# Changing a nanobody against a polyketide cyclase/dehydrase

The target is a polyketide cyclase/dehydrase from Sordariomycetes.

Target sequence: MPEIHESITIAAPPSQVWSVLMDLESWPKWNTFVSSIEVQPPHNELAVGSKQTITINKSQSYTNVVSVLQPEKELRWNGSILTPIIFDTKHWCLLEAVDDGRSTTFTQGERFSGILAPVAAAMGKLDELREGYVRMNEDLKRAVEAGKEQSLL

Starting nanobody: EVQLQASGGGLVQAGGSLRLSCAASGRTSSIILTAWFRQAPGKEREFVTAIVPSTGSTSYTDSVKGRFTISRDNAKNTVYLEMNSLKPEDTAVYYCATPTDLGALLGSSDKAFDYWGQGTQVTVSS

Computed backbone of the complex, before any changes:
């Protein structure tokens, strides 16, 4: 069962990391992997059960459903193509306070299942996603740390 | 470009069997998945079963598990759906379909399948 696990340490408390992550309108300004994220009506923000359309590399769009939203700790969402038995994704973002709460270990993970998952792996699509999550982690770190510096001035 | 042709439908008594075929022509080496859908009158089209030609892996919706079997003949570029223990609720037009490619399939939330066969009517009488 293919899985992605990518972490980065961000020099800011989880509250600051979370506030950038939840500002969906600003994602295109800092995120070089996810070019847009749009919450579908009737929701207008992330909430358990909300559906959002995420566009990566300006061309590939996915619709996911939020399953867990724990402020400053955890965001999870799920997606599938047709049904989970064909292709299913479970994605998570975890925030762990480190350095007495002055820093955050931010982890993006994803688990793939269904009869297309081995095919996607063999075609290199999962490696492309992993590389994108690494870029997004670096972008998030840069955005959060730049905002922290501005607030200290 | 892929063309699909579904056939083998008909009228059968409950408990009976039918075998559907989905023959592919054109750029068949690009087919990563062949799926069967069905649409009963007044209902939305629903997923029934799929097969991955390269691995032979299959999936089934719960209502057909144990009764329907999807299989392939890669030499003939044909996918088969053997339907056993048919019930009146299986009455529908059955369609076979394949996506354009894996990237389009993984990037689409609603309309990933570009190539569709003409439907074949299956009617199961009680």
């Amino acid at each position: 069962m293919p899985e992605i696990h990518e972490s980065i340490t961000i020099a800011a408390p989880p509250s600051q990391v979370w506030s950038v992550l939840m500002d969906l309108e600003s994602w295109p300004k800092w995120n070089t992997f996810v070019s847009s994220i749009e919450v579908q009506p009737p929701h207008n923000e992330l909430a358990v059960g909300s559906k959002q359309t995420i566009t990566i590399n300006k061309s590939q769009s996915y619709t996911n459903v939020v399953s867990v939203l724990q402020p400053e700790k955890e965001l999870r969402w799920n997606g599938s193509i047709l049904t989970p038995i064909i292709f299913d994704t479970k994605h998570w973002c975890l925030l762990e306070a480190v350095d007495d709460g002055r820093s955050t270990t931010f982890t993006q993970g994803e688990r793939f299942s269904g009869i297309l998952a081995p095919v996607a792996a063999a075609m290199g699509k999962l490696d492309e996603l992993r590389e994108g999550y690494v870029r997004m982690n670096e972008d998030l770190k840069r955005a959060v740390e730049a905002g922290k510096e501005q607030s200290l001035l | 470009e892929v063309q699909l042709q579904a056939s083998g439908g008909g009228l059968v008594q409950a408990g009976g069997s039918l075998r559907l075929s989905c023959a592919a022509s054109g750029r068949t080496s690009s087919i990563i998945l062949t799926a069967w859908f069905r649409q009963a009158p007044g209902k939305e089209r629903e997923f029934v079963t799929a097969i991955v030609p390269s691995t032979g892996s299959t999936s089934y919706t719960d209502s057909v598990k144990g009764r329907f079997t999807i299989s392939r003949d890669n030499a003939k570029n044909t996918v088969y759906l053997e339907m056993n223990s048919l019930k009146p609720e299986d009455t529908a037009v059955y369609y076979c379909a394949t996506p354009t490619d894996l990237g389009a399939l993984l990037g689409s939330s609603d309309k990933a399948f570009d190539y569709w066969g003409q439907g074949t009517q299956v009617t199961v009488s009680s």

All structures and binding effects here are model predictions, not experimental findings.

## Round 1: isoleucine 32 to glutamine, leucine 102 to proline, leucine 105 to proline

How do these binder changes affect binding strength?

Predicted strength decreases, so the starting design remains the reference, the best so far. In its CDR3 loop, Leu102 rests against target Ala120 and Met123, and Leu105 against target Ile81 and Leu116, while CDR1's Ile32 grazes target Leu116. The variant cannot be placed reliably. The prolines may distort the loop, but no change is tested alone.

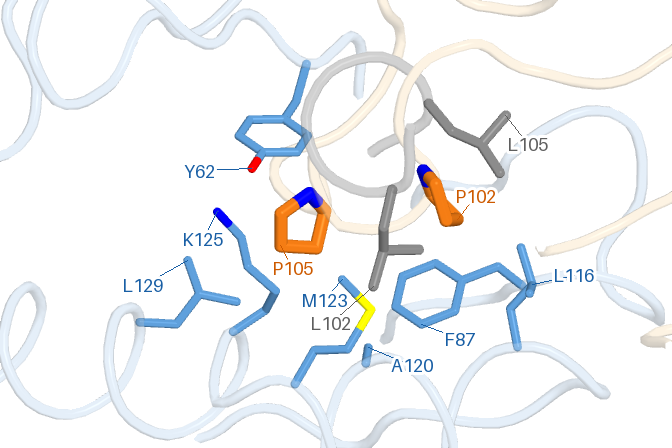
Leucines 102 and 105 to proline, overlaid on the earlier pose, with old side chains gray, new ones orange and target residues, including Leu116 and Ala120, blue. The close-ups each come from a single predicted structure, whose polar contacts are dashed; the text follows the consensus of the predictions, so the two can differ.

## Round 2: alanine 104 to glycine, leucine 105 to tyrosine, leucine 106 to threonine

Gain, loss or no change from this CDR3 trio?

A predicted gain, making this the reference. The binder shifts, and Gly104 forms a backbone hydrogen bond with target Ser61, replacing one from Gly107. Position 106 trades target Ile81, Phe87 and Lys125 for Tyr62 and Ser80. Tyr105 only brushes target Ser61 and Ile81, so the benefit may come from the overall repositioning.

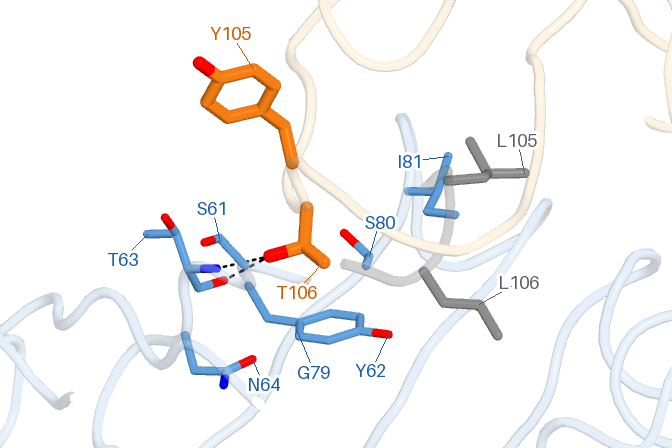
Leucine 105 to tyrosine and leucine 106 to threonine near target Tyr62 and Ser80, with the old binder overlaid on the new pose.

## Round 3: isoleucine 32 to leucine, leucine 102 to valine, glycine 107 to tyrosine

Do these changes favour or disfavour binding?

They strongly disfavour predicted binding and are dropped. In the reference, Ile32 meets target Val119, Leu102 meets target Ala120, and Gly107 makes backbone hydrogen bonds with target Ser80 and Leu82. No dependable pose emerges, leaving the cause unclear.

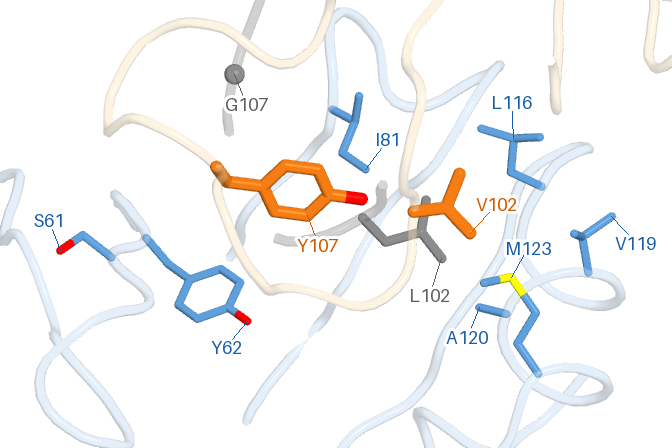
Leucine 102 to valine and glycine 107 to tyrosine, with target Tyr62, Ile81 and Ala120.

## Round 4: leucine 102 to tyrosine

What does this change do to binding strength?

Computed strength decreases, and leucine stays. The variant's placement is uncertain, but a rigid, polar-tipped ring plausibly fits less well than leucine against the target helix at Ala120.

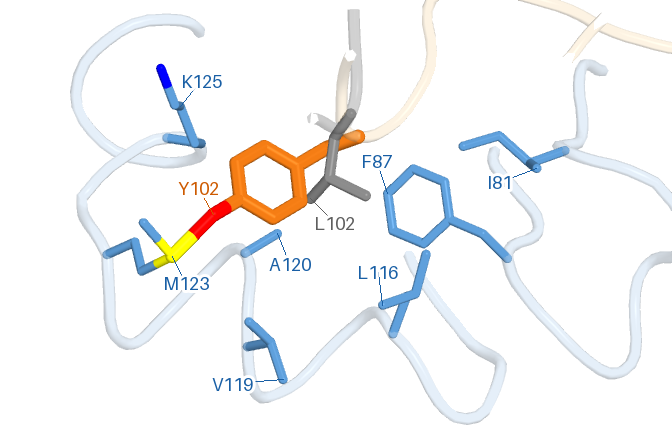
Leucine 102 to tyrosine near target Ala120 and Met123.

## Round 5: serine 57 to glutamine, serine 59 to tryptophan, threonine 106 to alanine

Is this a gain, a loss or neither?

A large predicted loss, so the reference stands. Both CDR2 serines lie by target Ile115, and Thr106 contacts target Tyr62 and Ser80. Crowding at CDR2 or lost threonine packing could be responsible, though no trustworthy pose shows which.

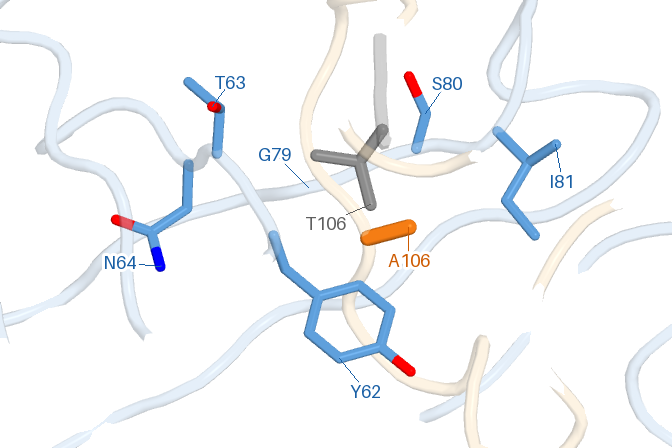
Threonine 106 to alanine near target Tyr62 and Ser80.

## Round 6: valine 52 to phenylalanine

Does this change help or hinder binding?

It greatly hinders modelled binding and is discarded. CDR2's Val52 sits against target Ile115, whereas the variant has no clear placement. Phenylalanine is also hydrophobic, which suggests that its bulk is the problem.

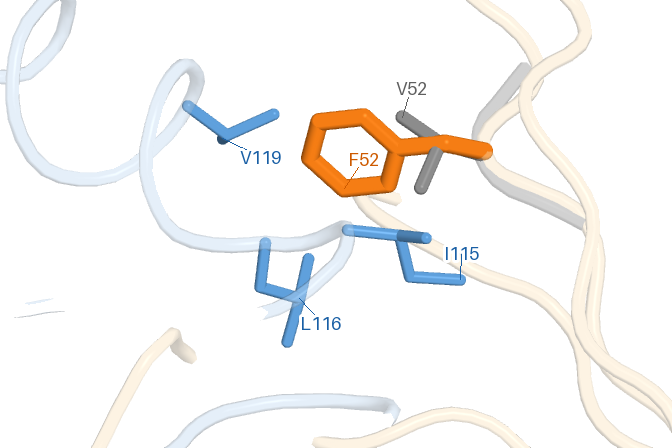
Valine 52 to phenylalanine, overlaid on the earlier pose beside target Ile115.

## Round 7: glycine 103 to lysine, glycine 107 to tyrosine, serine 108 to glycine

How does binding strength respond?

Predicted strength increases greatly, giving a new reference. Where Gly103 made only light contact, Lys103 lies against target Gln60 and bonds with target Ser61's backbone. Position 107 moves its backbone bonding from target Ser80 and Leu82 to Thr63, and Tyr107 covers target Val65, Asn78, Gly79 and Ser80. Position 108 switches its bonding from target Leu82 to Ser80.

CDR3 appears to pair with the target's strand while laying a ring across the sheet. Tyr107 also features in round 3's loss, so its value probably depends on the accompanying changes.

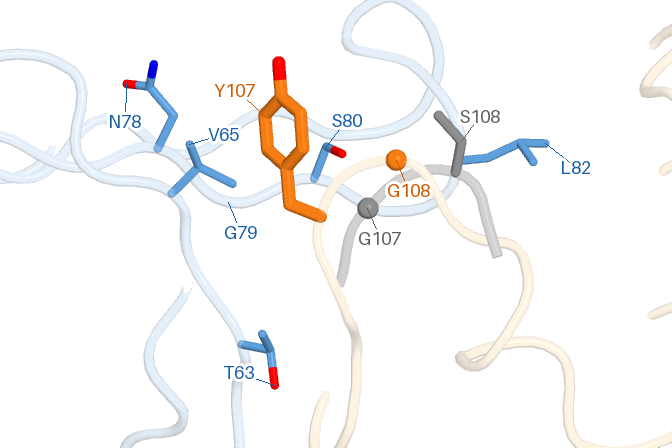
Glycine 107 to tyrosine and serine 108 to glycine near target Thr63, Val65 and Ser80.

## Round 8: aspartate 101 to glutamate, tyrosine 105 to valine, tyrosine 107 to arginine

Gain, loss or no change here?

A large computed loss, and nothing is kept. The reference's Tyr105 nestles among target Tyr62, Ser80, Ile81 and Phe87, and both binder tyrosines bond with target Thr63's backbone. Valine and arginine manage only glancing contacts, suggesting that the rings help seat the loop. Position 101 has no stable contact either way.

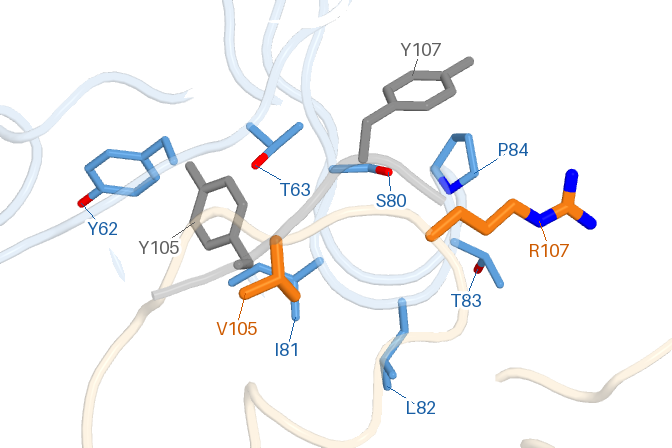
Tyrosine 105 to valine and tyrosine 107 to arginine near target Thr63, Ser80 and Ile81.

## Round 9: proline 99 to leucine

Does this change favour binding?

It does in the model, and becomes the reference. At the base of CDR3, Pro99 has no lasting target contact, while leucine just reaches target Ile81 and Leu116. Binder Ile32 gains target Met123, though other contacts lapse. These small shifts do not fully explain the gain.

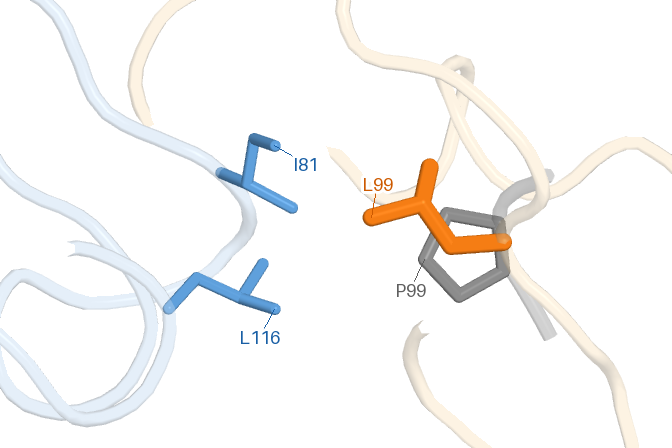
Proline 99 to leucine near target Ile81 and Leu116.

## Round 10: isoleucine 32 to alanine, serine 54 to threonine, serine 57 to glutamate

What is the impact on binding strength?

Expected strength decreases, so the reference holds. Binder Ile32 presses against target Leu116, Val119 and Met123, a patch that alanine hardly reaches. Positions 54 and 57 keep their contacts. Lost hydrophobic packing is one plausible cause, and a charge beside target Ile115 is another.

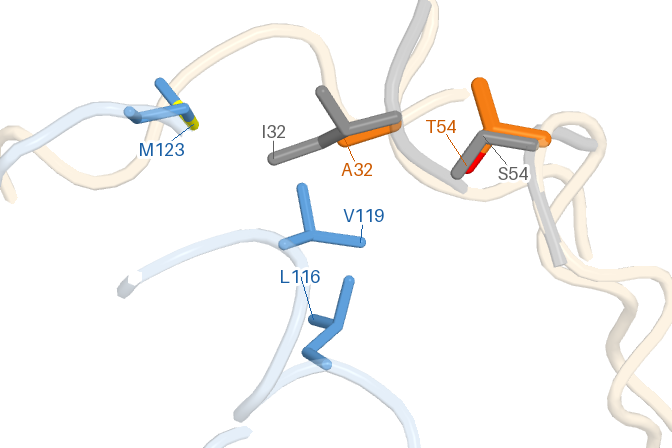
Isoleucine 32 to alanine and serine 54 to threonine near target Leu116, Val119 and Met123.

## Round 11: lysine 103 to serine, tyrosine 105 to leucine, tyrosine 107 to glycine

Do these changes bring a gain, a loss or neither?

A large predicted loss, and none carries forward. Ser103 retains target Gln60, Leu105 holds only target Ile81, and Gly107 skims the surface. Their backbone bonds to target Ser61 and Thr63 disappear, perhaps because the smaller side chains no longer brace the loop.

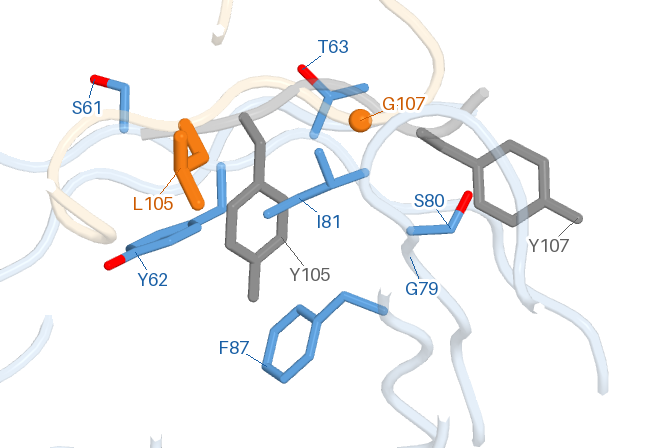
Tyrosine 105 to leucine and tyrosine 107 to glycine near target Ser61, Thr63 and Ile81.

## Round 12: tyrosine 105 to isoleucine

Is binding favoured or disfavoured?

Modelled binding is strongly disfavoured, so tyrosine stays. Isoleucine keeps target Tyr62, Ile81 and the Thr63 bond, but loses Ser80, Phe87 and the Ser61 bond. Binder residues 102 and 103 also lose hydrogen bonds. This lone change suggests that the site needs the ring's reach and shape beyond simple hydrophobicity.

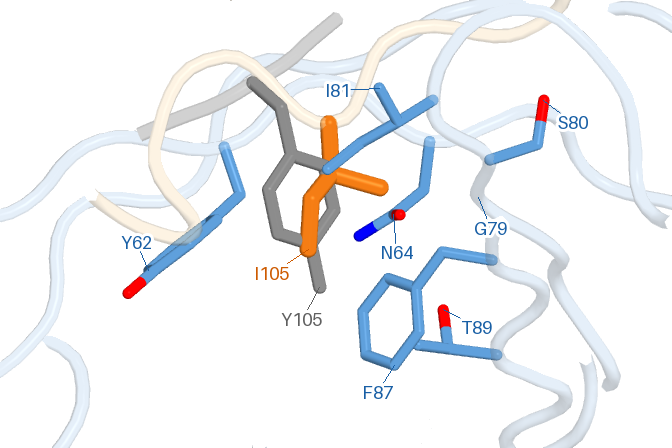
Tyrosine 105 to isoleucine near target Tyr62, Ile81 and Phe87.

## Round 13: leucine 102 to methionine

How is binding strength affected?

Predicted strength is about the same, and the reference keeps leucine. Flexible methionine preserves the hydrogen bond to target Tyr62 and contact with Ala120, adding target Ile81, Phe87 and Leu116. Contacts lost by binder Ile32 and Ala112 may offset this.

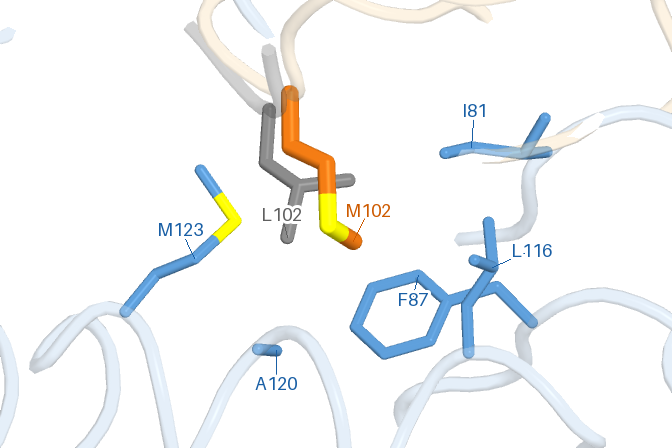
Leucine 102 to methionine near target Ile81, Phe87 and Ala120.

## Round 14: valine 52 to asparagine, leucine 102 to histidine, threonine 106 to glutamate

Gain, loss or no change from this set?

A large computed loss, leaving the reference in place. The original residues touch target Ile115, Ala120 and Thr63, respectively, and the variant finds no convincing pose. Polar groups are costly to bury against nonpolar surfaces, which may count against Asn52 and His102.

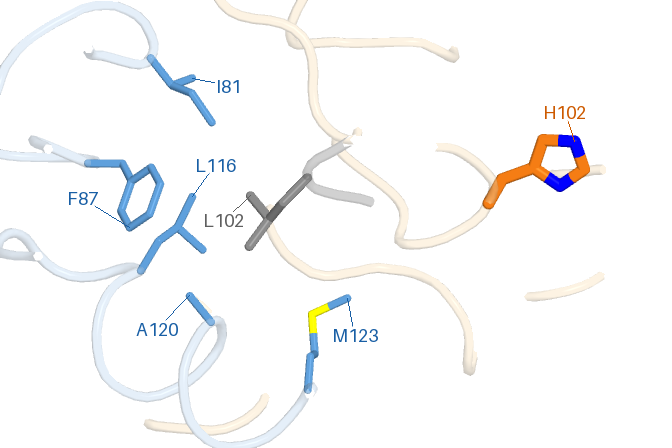
Leucine 102 to histidine, overlaid on the earlier pose near target Leu116 and Ala120.

## Round 15: leucine 102 to methionine, threonine 106 to tyrosine, aspartate 114 to alanine

Does this combination favour or disfavour binding?

It favours predicted binding and becomes the reference. Met102 extends beyond target Ala120 to Phe87, Leu116 and Met123. Tyr106 keeps target Thr63 and adds Lys51, while position 114 has no persistent contact before or after. Methionine alone is neutral in round 13, so the gain probably involves one or both companions.

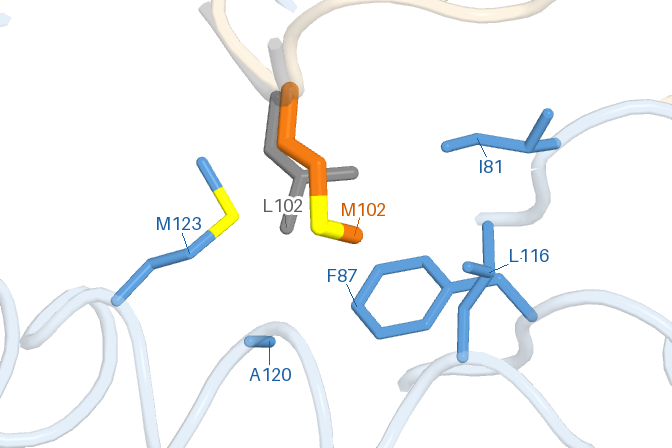
Leucine 102 to methionine near target Phe87, Leu116 and Met123.

## What this target wants

The best design combines rounds 2, 7, 9 and 15, and is predicted to bind far better than the start.

Final nanobody: EVQLQASGGGLVQAGGSLRLSCAASGRTSSIILTAWFRQAPGKEREFVTAIVPSTGSTSYTDSVKGRFTISRDNAKNTVYLEMNSLKPEDTAVYYCATLTDMKGYYYGSDKAFAYWGQGTQVTVSS

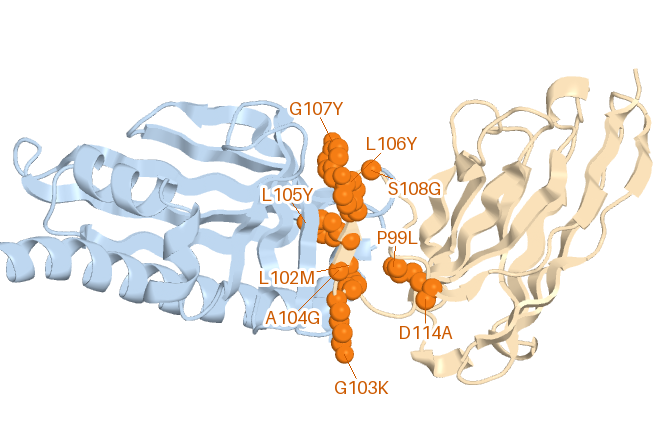
The final complex, with the target pale blue, the binder pale orange and changed side chains as orange spheres.

The predictions favour a CDR3 whose backbone pairs with target Ser61 and Thr63. Binder Tyr105 has the clearest support, and in the final model also hydrogen-bonds to target Asn64 and Thr89. Lys103, Tyr106, Tyr107 and Gly108 are supported only in combinations.

Against the target's helical patch and adjoining Ile115, the models favour aliphatic binder residues: Ile32, Leu33, a compact Val52, Leu99, and leucine or methionine at 102. Binder Phe37, Phe47 and Phe113 cover target Leu82, though no alternatives are tested.

The predictions argue against replacing Tyr105 with an aliphatic residue or putting aromatic rings at 52 or 102. Less certainly, they discourage shrinking Ile32, replacing Tyr107, adding prolines to CDR3 or placing polar groups against the hydrophobic patch.